Scientist: The target is the archaeal small ribosomal subunit protein eS6: MAEVKLVLGSKTGKSYQAVSNLDSFLNKKIGDKLTNLEGFSGYEFEIKGGSDTSGFPMRRDIEGPGRRKPLLTSGAGVKIENRGEKRRKTIRGNTISLDTAQINLKVLTEGKKSLEEMFGKKEAVPAQVKE

The starting antibody Fv is: VH: QVQLVQSGAEVKKPGASVKVSCKASGYIFNFYYIHWVRQAPGQGLEWMGRIYAGDGAAKYAPRLQDRVTMTRDTSTSTVYMELSSLRSEDTAVYYCARYSGIPARTFAYWGQGTTVTVSS VL: DVVMTQSPLSLPVTLGQPASISCKSSQSLEYSKGLIFLNWFQQRPGQSPRRLIYEGSKRDSGVPDRFSGSGSGTDFTLKISRVEAEDVGVYYCMQNYYYPNTFGQGTRLEIK

A model of the two together, with the target as the first chain:
Amino acid sequence: MAEVKLVLGSKTGKSYQAVSNLDSFLNKKIGDKLTNLEGFSGYEFEIKGGSDTSGFPMRRDIEGPGRRKPLLTSGAGVKIENRGEKRRKTIRGNTISLDTAQINLKVLTEGKKSLEEMFGKKEAVPAQVKE
Amino acid sequence: QVQLVQSGAEVKKPGASVKVSCKASGYIFNFYYIHWVRQAPGQGLEWMGRIYAGDGAAKYAPRLQDRVTMTRDTSTSTVYMELSSLRSEDTAVYYCARYSGIPARTFAYWGQGTTVTVSS
Amino acid sequence: DVVMTQSPLSLPVTLGQPASISCKSSQSLEYSKGLIFLNWFQQRPGQSPRRLIYEGSKRDSGVPDRFSGSGSGTDFTLKISRVEAEDVGVYYCMQNYYYPNTFGQGTRLEIK
């Protein structure tokens, strides 16, 4: 009975954090929609990403629940120091498993209460400014 | 700091019910599970169940599911565990507990315990 | 329910000597290489349980390095390299892989 961290993206662009039951997400993939989540009655979410227990990010373009070491030029978990460089990086596939530690969700439909009403304003974390 | 503070000791007769409280502070109550674990005198620990504080959804150990009810009050950040049809074997210290979260995924925060004594 | 079997149930130890506690599960607690759903708790006399080890071998914050956990699959061990007076108490293994969560019977560590 594993718990998982959720990062919930509101329709207003704010982030909220909660804990949930990982069993509700097993075998779901990035892009899948989810309803009937405990504590979020009436909500519909889209799975946008996540990471495993070692912090390796999930990628939509990599099938399965396992780790892979593809040759990459960009995207989640890839930092290139030289132009034209490719790197083999350990990443997690797109499928949620018991190795998953964090799941990033986007709200598609709100229930009776908004995330702001449930969490309060001071718990919201604004999106990080990109340079 | 995360704190779980439980109600005081109880003495009950067989056939009665007991309701133990666990008041949480130091975190966002609604978005975590609270678990209950009991320990009979000189015995090991037994997991009783858990409740999601946000919507009150609960899951109970199969052995106890006919007698245990867990509820919460979000306005007071308090979880309740009620055990009915008490027997002498229900004499125990009752703990509420919470996971630390990731990565550990297991009990890091424990209440101080509530002694329930069931005697004739 | 997954049965967790500890041995010994009583463990008298001389101060400064090592101690070893076995925990066996009726089902594998290993999901993937390195992801193990086995935990160890210490309960000192009159206190609430304290987490020592999670994921089979990872020490919790503030746990002395004389405590170590090892094992895989169904067989797990908690070791104390040099027992100190403060180590007196009962030690429990617990699995959190299967519903319901289940504990071992406990091992009482005493100074002889």
């Amino acid at each position: 009975m594993a718990e998982v961290k959720l990062v919930l993206g509101s329709k207003t662009g704010k982030s909220y954090q909660a804990v949930s039951n990982l069993d509700s997400f097993l075998n779901k993939k990035i892009g899948d929609k989810l309803t009937n989540l405990e504590g979020f009655s009436g909500y519909e979410f889209e799975i946008k990403g996540g990471s495993d227990t070692s912090g390796f990010p999930m990628r939509r373009d990599i099938e399965g629940p396992g780790r892979r070491k593809p040759l990459l030029t960009s995207g989640a978990g890839v930092k290139i120091e030289n132009r034209g460089e490719k790197r083999r990086k350990t990443i997690r596939g797109n499928t949620i498993s018991l190795d998953t530690a964090q799941i990033n969700l986007k709200v598609l439909t709100e229930g009776k209460k908004s995330l702001e009403e449930m969490f309060g304003k001071k718990e919201a974390v604004p999106a990080q400014v990109k340079e | 700091q995360v704190q779980l503070v439980q109600s005081g000791a109880e003495v009950k007769k067989p056939g009665a019910s007991v309701k133990v409280s666990c008041k949480a502070s130091g975190y966002i109550f609604n978005f975590y599970y609270i678990h209950w674990v009991r320990q009979a005198p000189g015995q090991g620990l037994e997991w009783m169940g858990r409740i999601y504080a946000g919507d009150g959804a609960a899951k109970y150990a199969p052995r106890l599911q006919d007698r245990v009810t867990m509820t919460r009050d979000t306005s007071t950040s308090t979880v309740y565990m009620e055990l009915s049809s008490l027997r002498s074997e229900d004499t125990a210290v009752y703990y509420c507990a919470r996971y630390s979260g990731i990565p550990a995924r297991t009990f890091a925060y424990w209440g101080q315990g509530t002694t329930v004594t069931v005697s004739s | 329910d997954v049965v967790m079997t500890q041995s010994p149930l009583s463990l008298p130890v001389t101060l400064g000597q090592p101690a070893s506690i076995s925990c066996k599960s009726s089902q594998s607690l290993e999901y993937s290489k390195g992801l193990i759903f086995l935990n160890w708790f210490q309960q000192r006399p009159g206190q609430s349980p304290r987490r020592l080890i999670y994921e089979g071998s990872k020490r919790d914050s503030g746990v002395p390095d004389r405590f170590s956990g090892s094992g895989s699959g169904t067989d797990f061990t908690l070791k104390i390299s040099r027992v100190e007076a403060e180590d007196v108490g009962v030690y429990y293994c617990m699995q959190n892989y299967y519903y319901p969560n289940t504990f071992g019977q406990g091992t009482r560590l005493e100074i002889k």

Colleague: Every structure and outcome here is predicted, and none comes from a measurement.

Scientist: With each chain numbered sequentially, what does VH Y33S in CDR-H1 do?

Colleague: It is predicted to bind much more weakly than the start. VH Tyr33 rests against target Glu3 and Ser20 and hydrogen-bonds to Glu38 and the backbone of Asn21. Serine keeps a hydroxyl but is probably too short to span those residues, and the variant has no reliable placement.

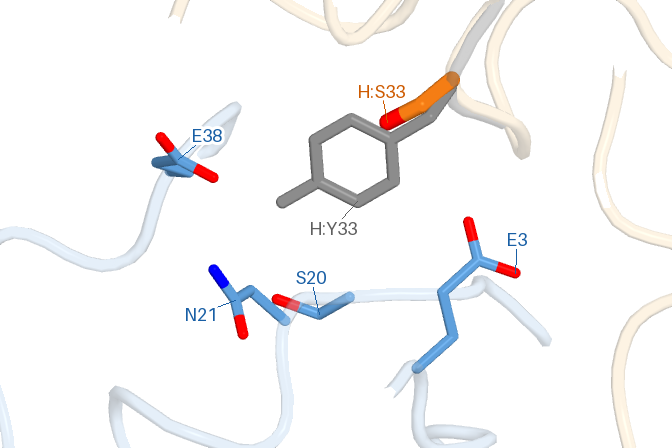
VH Y33S is shown with the old side chain gray, the new one orange, and target Glu3, Ser20, Asn21 and Glu38 blue. Each close-up shows one of several predicted models, with close polar atoms joined by dashes; the text follows the consensus of the predictions, so the two can differ.

Scientist: And VL N101R, in CDR-L3?

Colleague: Predicted binding is far weaker. VL Asn101 only grazes target Met1. A long, positive arginine may fit poorly beside the target's amino terminus, though the modelled complex is too uncertain to confirm that.

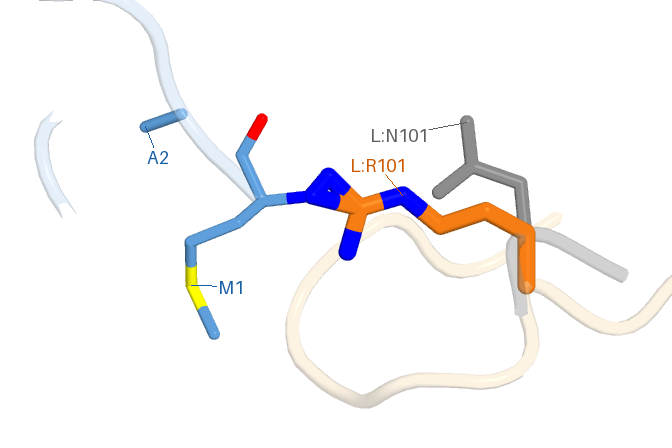
VL N101R is shown with target Met1 and Ala2.

Scientist: What about VH D55Y in CDR-H2?

Colleague: This too is expected to bind much more weakly. VH Asp55 lies against target loop residues Glu38 and Gly39 and hydrogen-bonds to the latter's backbone. Tyrosine yields no dependable arrangement, perhaps because its long aromatic side chain crowds the loop.

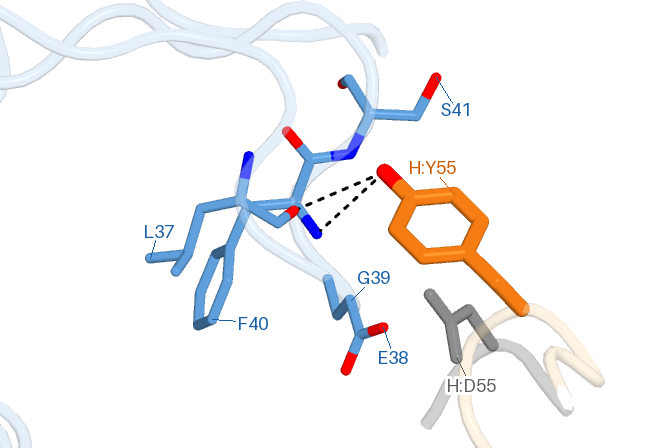
VH D55Y is shown with target residues Leu37 to Ser41.

Scientist: How does VL Y99D in CDR-L3 fare?

Colleague: It is predicted to bind more tightly and becomes the running best. VL Tyr99 leans on target Met1, whereas aspartate only brushes Met1, Asn21 and Asp23. Around it, VL Asn101 gains a hydrogen bond to the target's Met1 backbone, VH Tyr33 trades target Glu3 for Met1, and VH Tyr52 settles against target Val19, although VH Trp47 loses Met1. The benefit may come from this rearrangement of the neighbours.

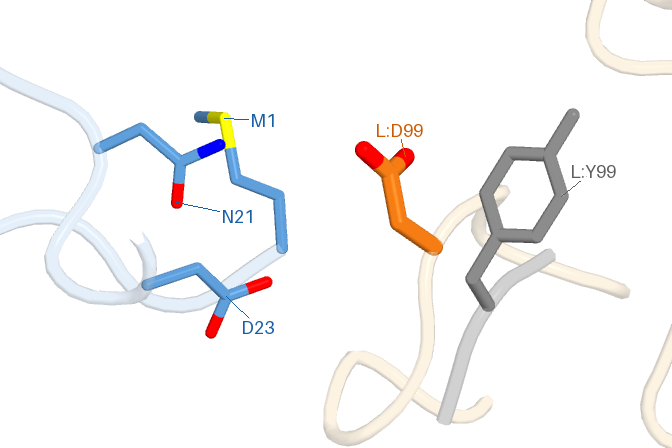
VL Y99D is shown with target Met1, Asn21 and Asp23.

Scientist: On that design, what does VL L35W in CDR-L1 give?

Colleague: Much weaker predicted binding. VL Leu35 touches target Asp99, while tryptophan meets target Thr53 and Leu98 instead. VL Phe37 picks up target Ala2, but VL Tyr31 loses target Ser97 and Asp99, and VL Asn101 loses its bond to Met1. The bulky ring seems to disturb the fit around it.

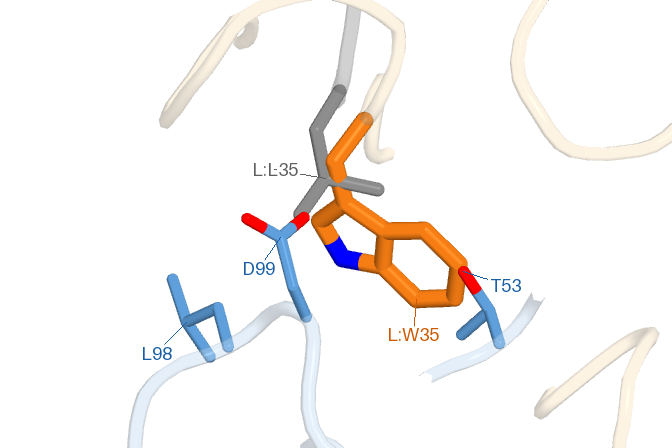
VL L35W is shown with target Thr53, Leu98 and Asp99.

Scientist: What happens with VH G101K in CDR-H3?

Colleague: The variant is predicted to bind far more weakly. VH Gly101 hardly reaches target Glu3, so lost contact explains little, and the lysine version cannot be placed reliably. The loop may need glycine's small size or backbone freedom.

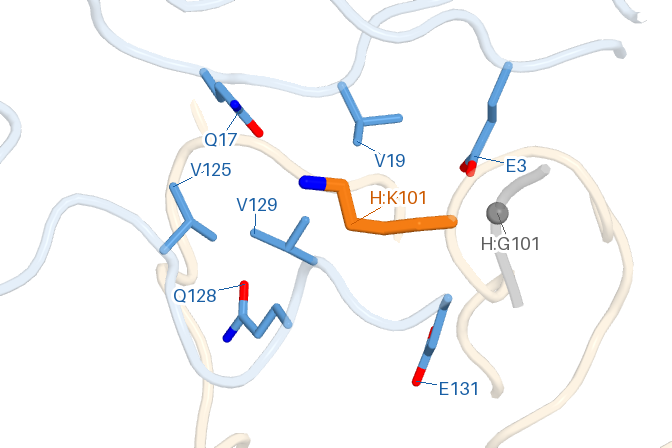
VH G101K is shown with target residues including Glu3, Gln17 and Val19.

Scientist: And VL F37M in CDR-L1?

Colleague: Computed binding is much weaker. Both side chains lie against target Leu98, so the contacts don't explain the drop. A rigid ring may support that leucine better than flexible methionine does.

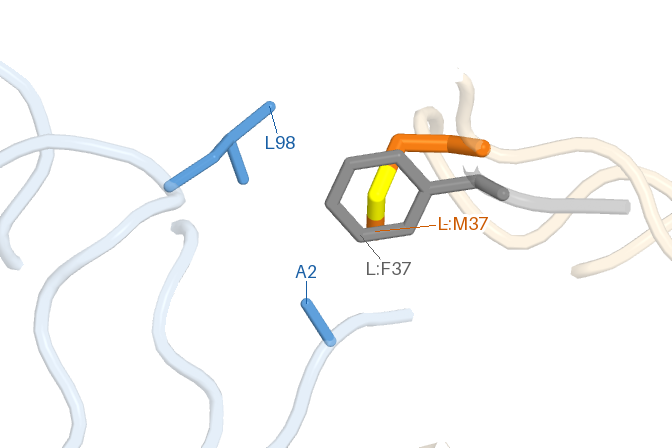
VL F37M is shown with target Ala2 and Leu98.

Scientist: The next step is VH Y99E, in CDR-H3.

Colleague: That is expected to bind far more weakly. In the running best, VH Tyr99 contacts target Met1 and Glu3 and hydrogen-bonds to the Met1 backbone. Glutamate removes the ring and could repel Glu3, although the variant has no trustworthy structure to check.

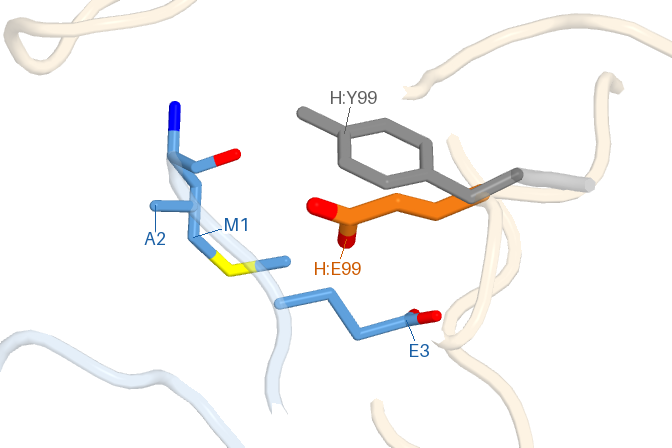
VH Y99E is laid onto the earlier design's pose, with target Met1, Ala2 and Glu3.

Scientist: What about VL Y98H in CDR-L3?

Colleague: It is predicted to bind more tightly, so it joins VL Y99D in the running best. Tyrosine and histidine both merely skim target Met1. The contact gained is elsewhere, between VH Ile28 and target Phe119, and doesn't clearly explain the improvement.

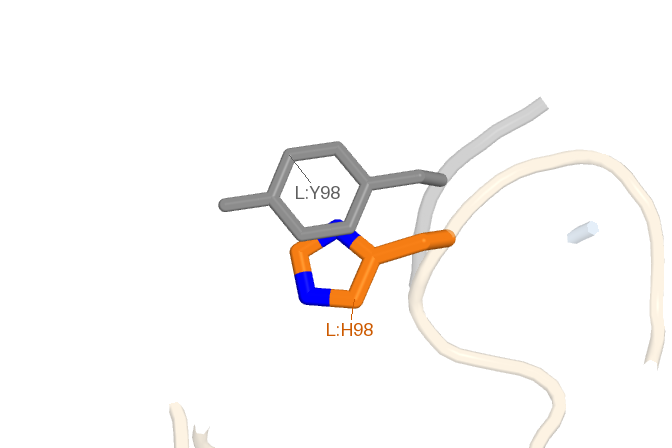
VL Y98H is shown with no target residue near enough to draw.

Scientist: How about VH I102Y in CDR-H3?

Colleague: Predicted binding weakens. VH Ile102 sits against Lys5 and Ala101 on the target's strands. Tyrosine keeps Ala101 and reaches target Thr53, hydrogen-bonding to its backbone, but gives up Lys5. The new bond apparently doesn't make up for the fit of the branched side chain.

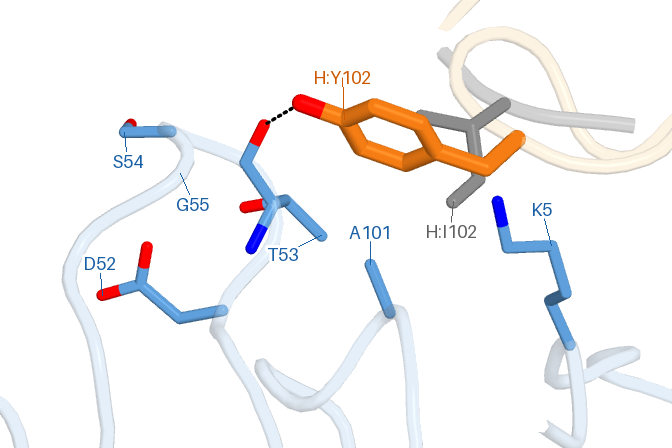
VH I102Y is shown with target residues including Lys5, Thr53 and Ala101.

Scientist: And VL N96D in CDR-L3?

Colleague: It is modelled as binding much more weakly. VL Asn96 makes a backbone-to-backbone hydrogen bond with target Met1. Aspartate could in principle keep that bond, yet no convincing complex emerges. Burying a charge here, or losing the amide, may unsettle the loop.

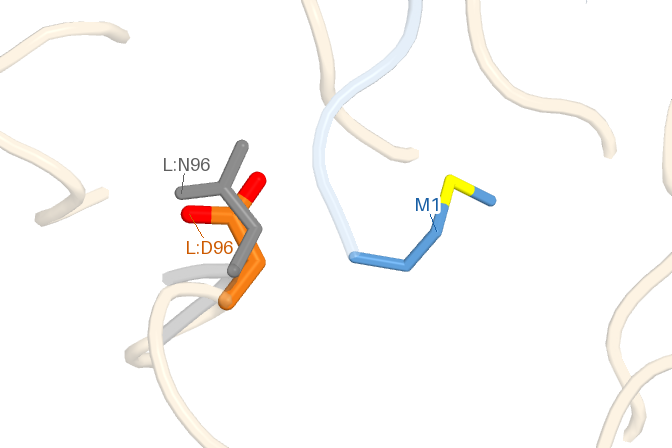
VL N96D is shown with target Met1.

Scientist: What does VL D99A do, in the same loop?

Colleague: It makes predicted binding far weaker, so aspartate stays. VL Asp99 lightly touches target Met1 and Asn21, and alanine only Met1. VH Tyr33 and His35 pick up target Glu3, while VH Ile28 loses target Glu123 and VH Tyr52 no longer nestles against target Val19. Since aspartate beats both tyrosine and alanine, its charge or polarity probably matters beyond its small size.

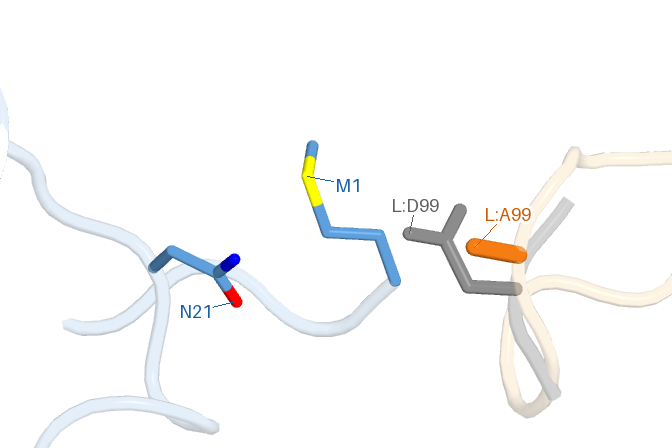
VL D99A is shown with target Met1 and Asn21.

Scientist: And VH D55H in CDR-H2?

Colleague: This one is predicted to bind more tightly and is carried forward. Aspartate contacts target Gly39 and bonds to its backbone; histidine bonds to the Glu38 backbone and lies along Glu38, Gly39 and Phe40. The binder also shifts. VH Gly26 and Tyr27 form backbone hydrogen bonds with Val125 in the target's tail, and VH Gln3 bonds to the backbone of target Gln128. Meanwhile VH Ile28 leaves target Phe119 and Glu123, and VH Phe31 loses its backbone bond to target Val19. Histidine's compact, polar ring may fit where tyrosine's does not, though tyrosine is judged on the starting design.

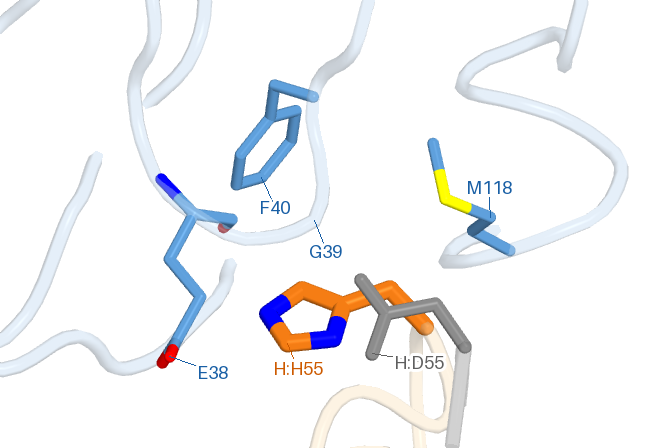
VH D55H is shown with the old binder laid onto the new pose, beside target Glu38, Gly39, Phe40 and Met118.

Scientist: What follows from VH R50K, also in CDR-H2?

Colleague: Binding is expected to be much weaker. VH Arg50 rests on target Met1; lysine instead forms a salt bridge with target Glu3 and a hydrogen bond with Asn21. VH Tyr33 likewise turns from Met1 to those residues, and VH His35 bonds to Glu3. However, VH Tyr99 loses its bond to Met1, and VH Ile102 loses Glu3. I infer that the hold on Met1 is worth more than the added polar contacts.

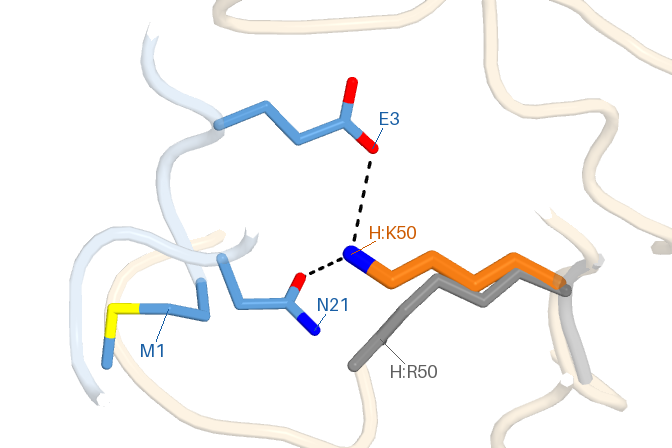
VH R50K is shown with target Met1, Glu3 and Asn21.

Scientist: How does VH I28L in CDR-H1 compare?

Colleague: Predicted binding is about unchanged, and the running best keeps isoleucine. VH Ile28 touches target Lys122 and Ala124, while leucine makes no lasting contact. VH Tyr27 also loses its bond to target Val125, and VH Arg72 comes near the similarly charged target Lys113. This edge of the interface seems tolerant.

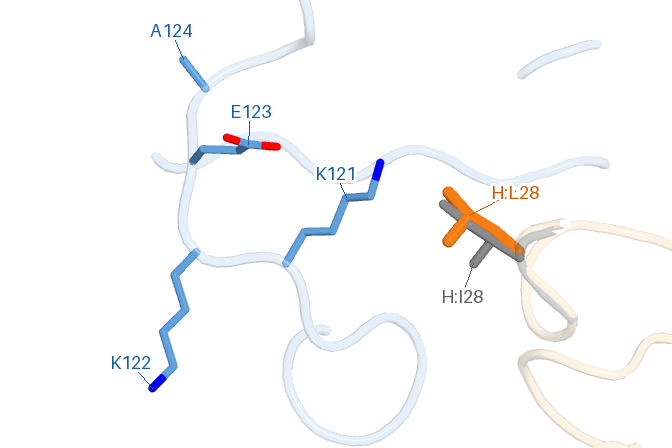
VH I28L is shown with target residues Lys121 to Ala124.

Scientist: And VH Y52F in CDR-H2?

Colleague: It is predicted to bind more weakly. VH Tyr52 contacts target Val19 and Phe119 and hydrogen-bonds to the Val19 backbone. Phenylalanine touches target Ala18 and Val19 without that bond. VL Asp99 gains a bond to target Asn21, but the VH bonds to target Val125 and Gln128 disappear. The hydroxyl may help hold the orientation that reaches the tail.

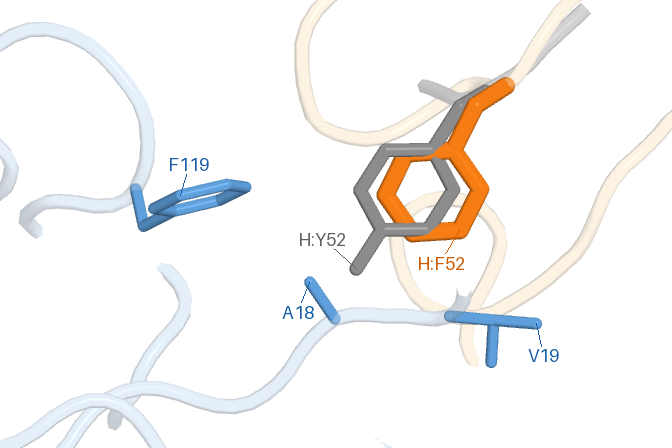
VH Y52F is shown with target Ala18, Val19 and Phe119.

Scientist: Which design is best overall?

Colleague: The one with VL Y99D, VL Y98H and VH D55H. It is predicted to bind much more tightly than the start, with a confidently modelled interface. Its sequence is: VH: QVQLVQSGAEVKKPGASVKVSCKASGYIFNFYYIHWVRQAPGQGLEWMGRIYAGHGAAKYAPRLQDRVTMTRDTSTSTVYMELSSLRSEDTAVYYCARYSGIPARTFAYWGQGTTVTVSS VL: DVVMTQSPLSLPVTLGQPASISCKSSQSLEYSKGLIFLNWFQQRPGQSPRRLIYEGSKRDSGVPDRFSGSGSGTDFTLKISRVEAEDVGVYYCMQNYHDPNTFGQGTRLEIK

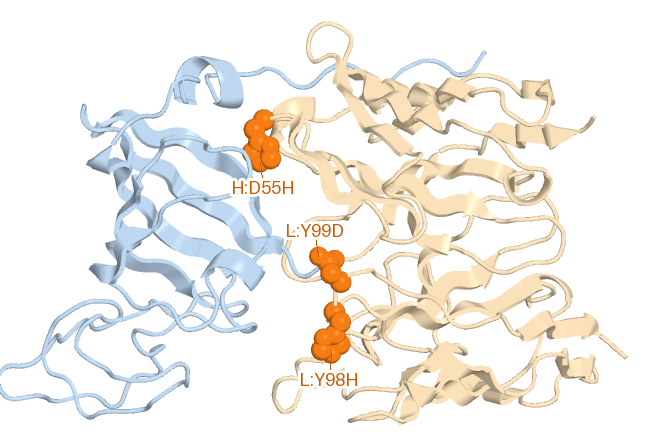
The final complex is shown with the target pale blue, the binder pale orange, and side chains that differ from the start as orange spheres.

Scientist: So what does this target want from a binder?

Colleague: The predictions favor enclosing target Met1 with VH Tyr33, Arg50 and Tyr99, with VH Tyr99 and VL Asn101 bonding to its backbone. Nearby they prefer neutral asparagine at VL 96, histidine at VL 98 and aspartate at VL 99. Target Val19 suits the ring and hydroxyl of VH Tyr52, and the Glu38 to Phe40 loop suits the compact ring of VH His55. Target Leu98 and Asp99 favor aromatic VL Phe37 and modestly sized VL Leu35, while Lys5 and Ala101 favor branched VH Ile102. VH Arg105 bonds to the target's backbone at Glu3, Leu98 and Thr100, though no edit tests it.

The predictions disfavor large rings at VH 55, VH 102 and VL 35, long positive side chains at position 101 of either chain, and removing the rings at VH 33, VH 99 or VL 37. They also disfavor gaining new contacts at the cost of the hold on target Met1.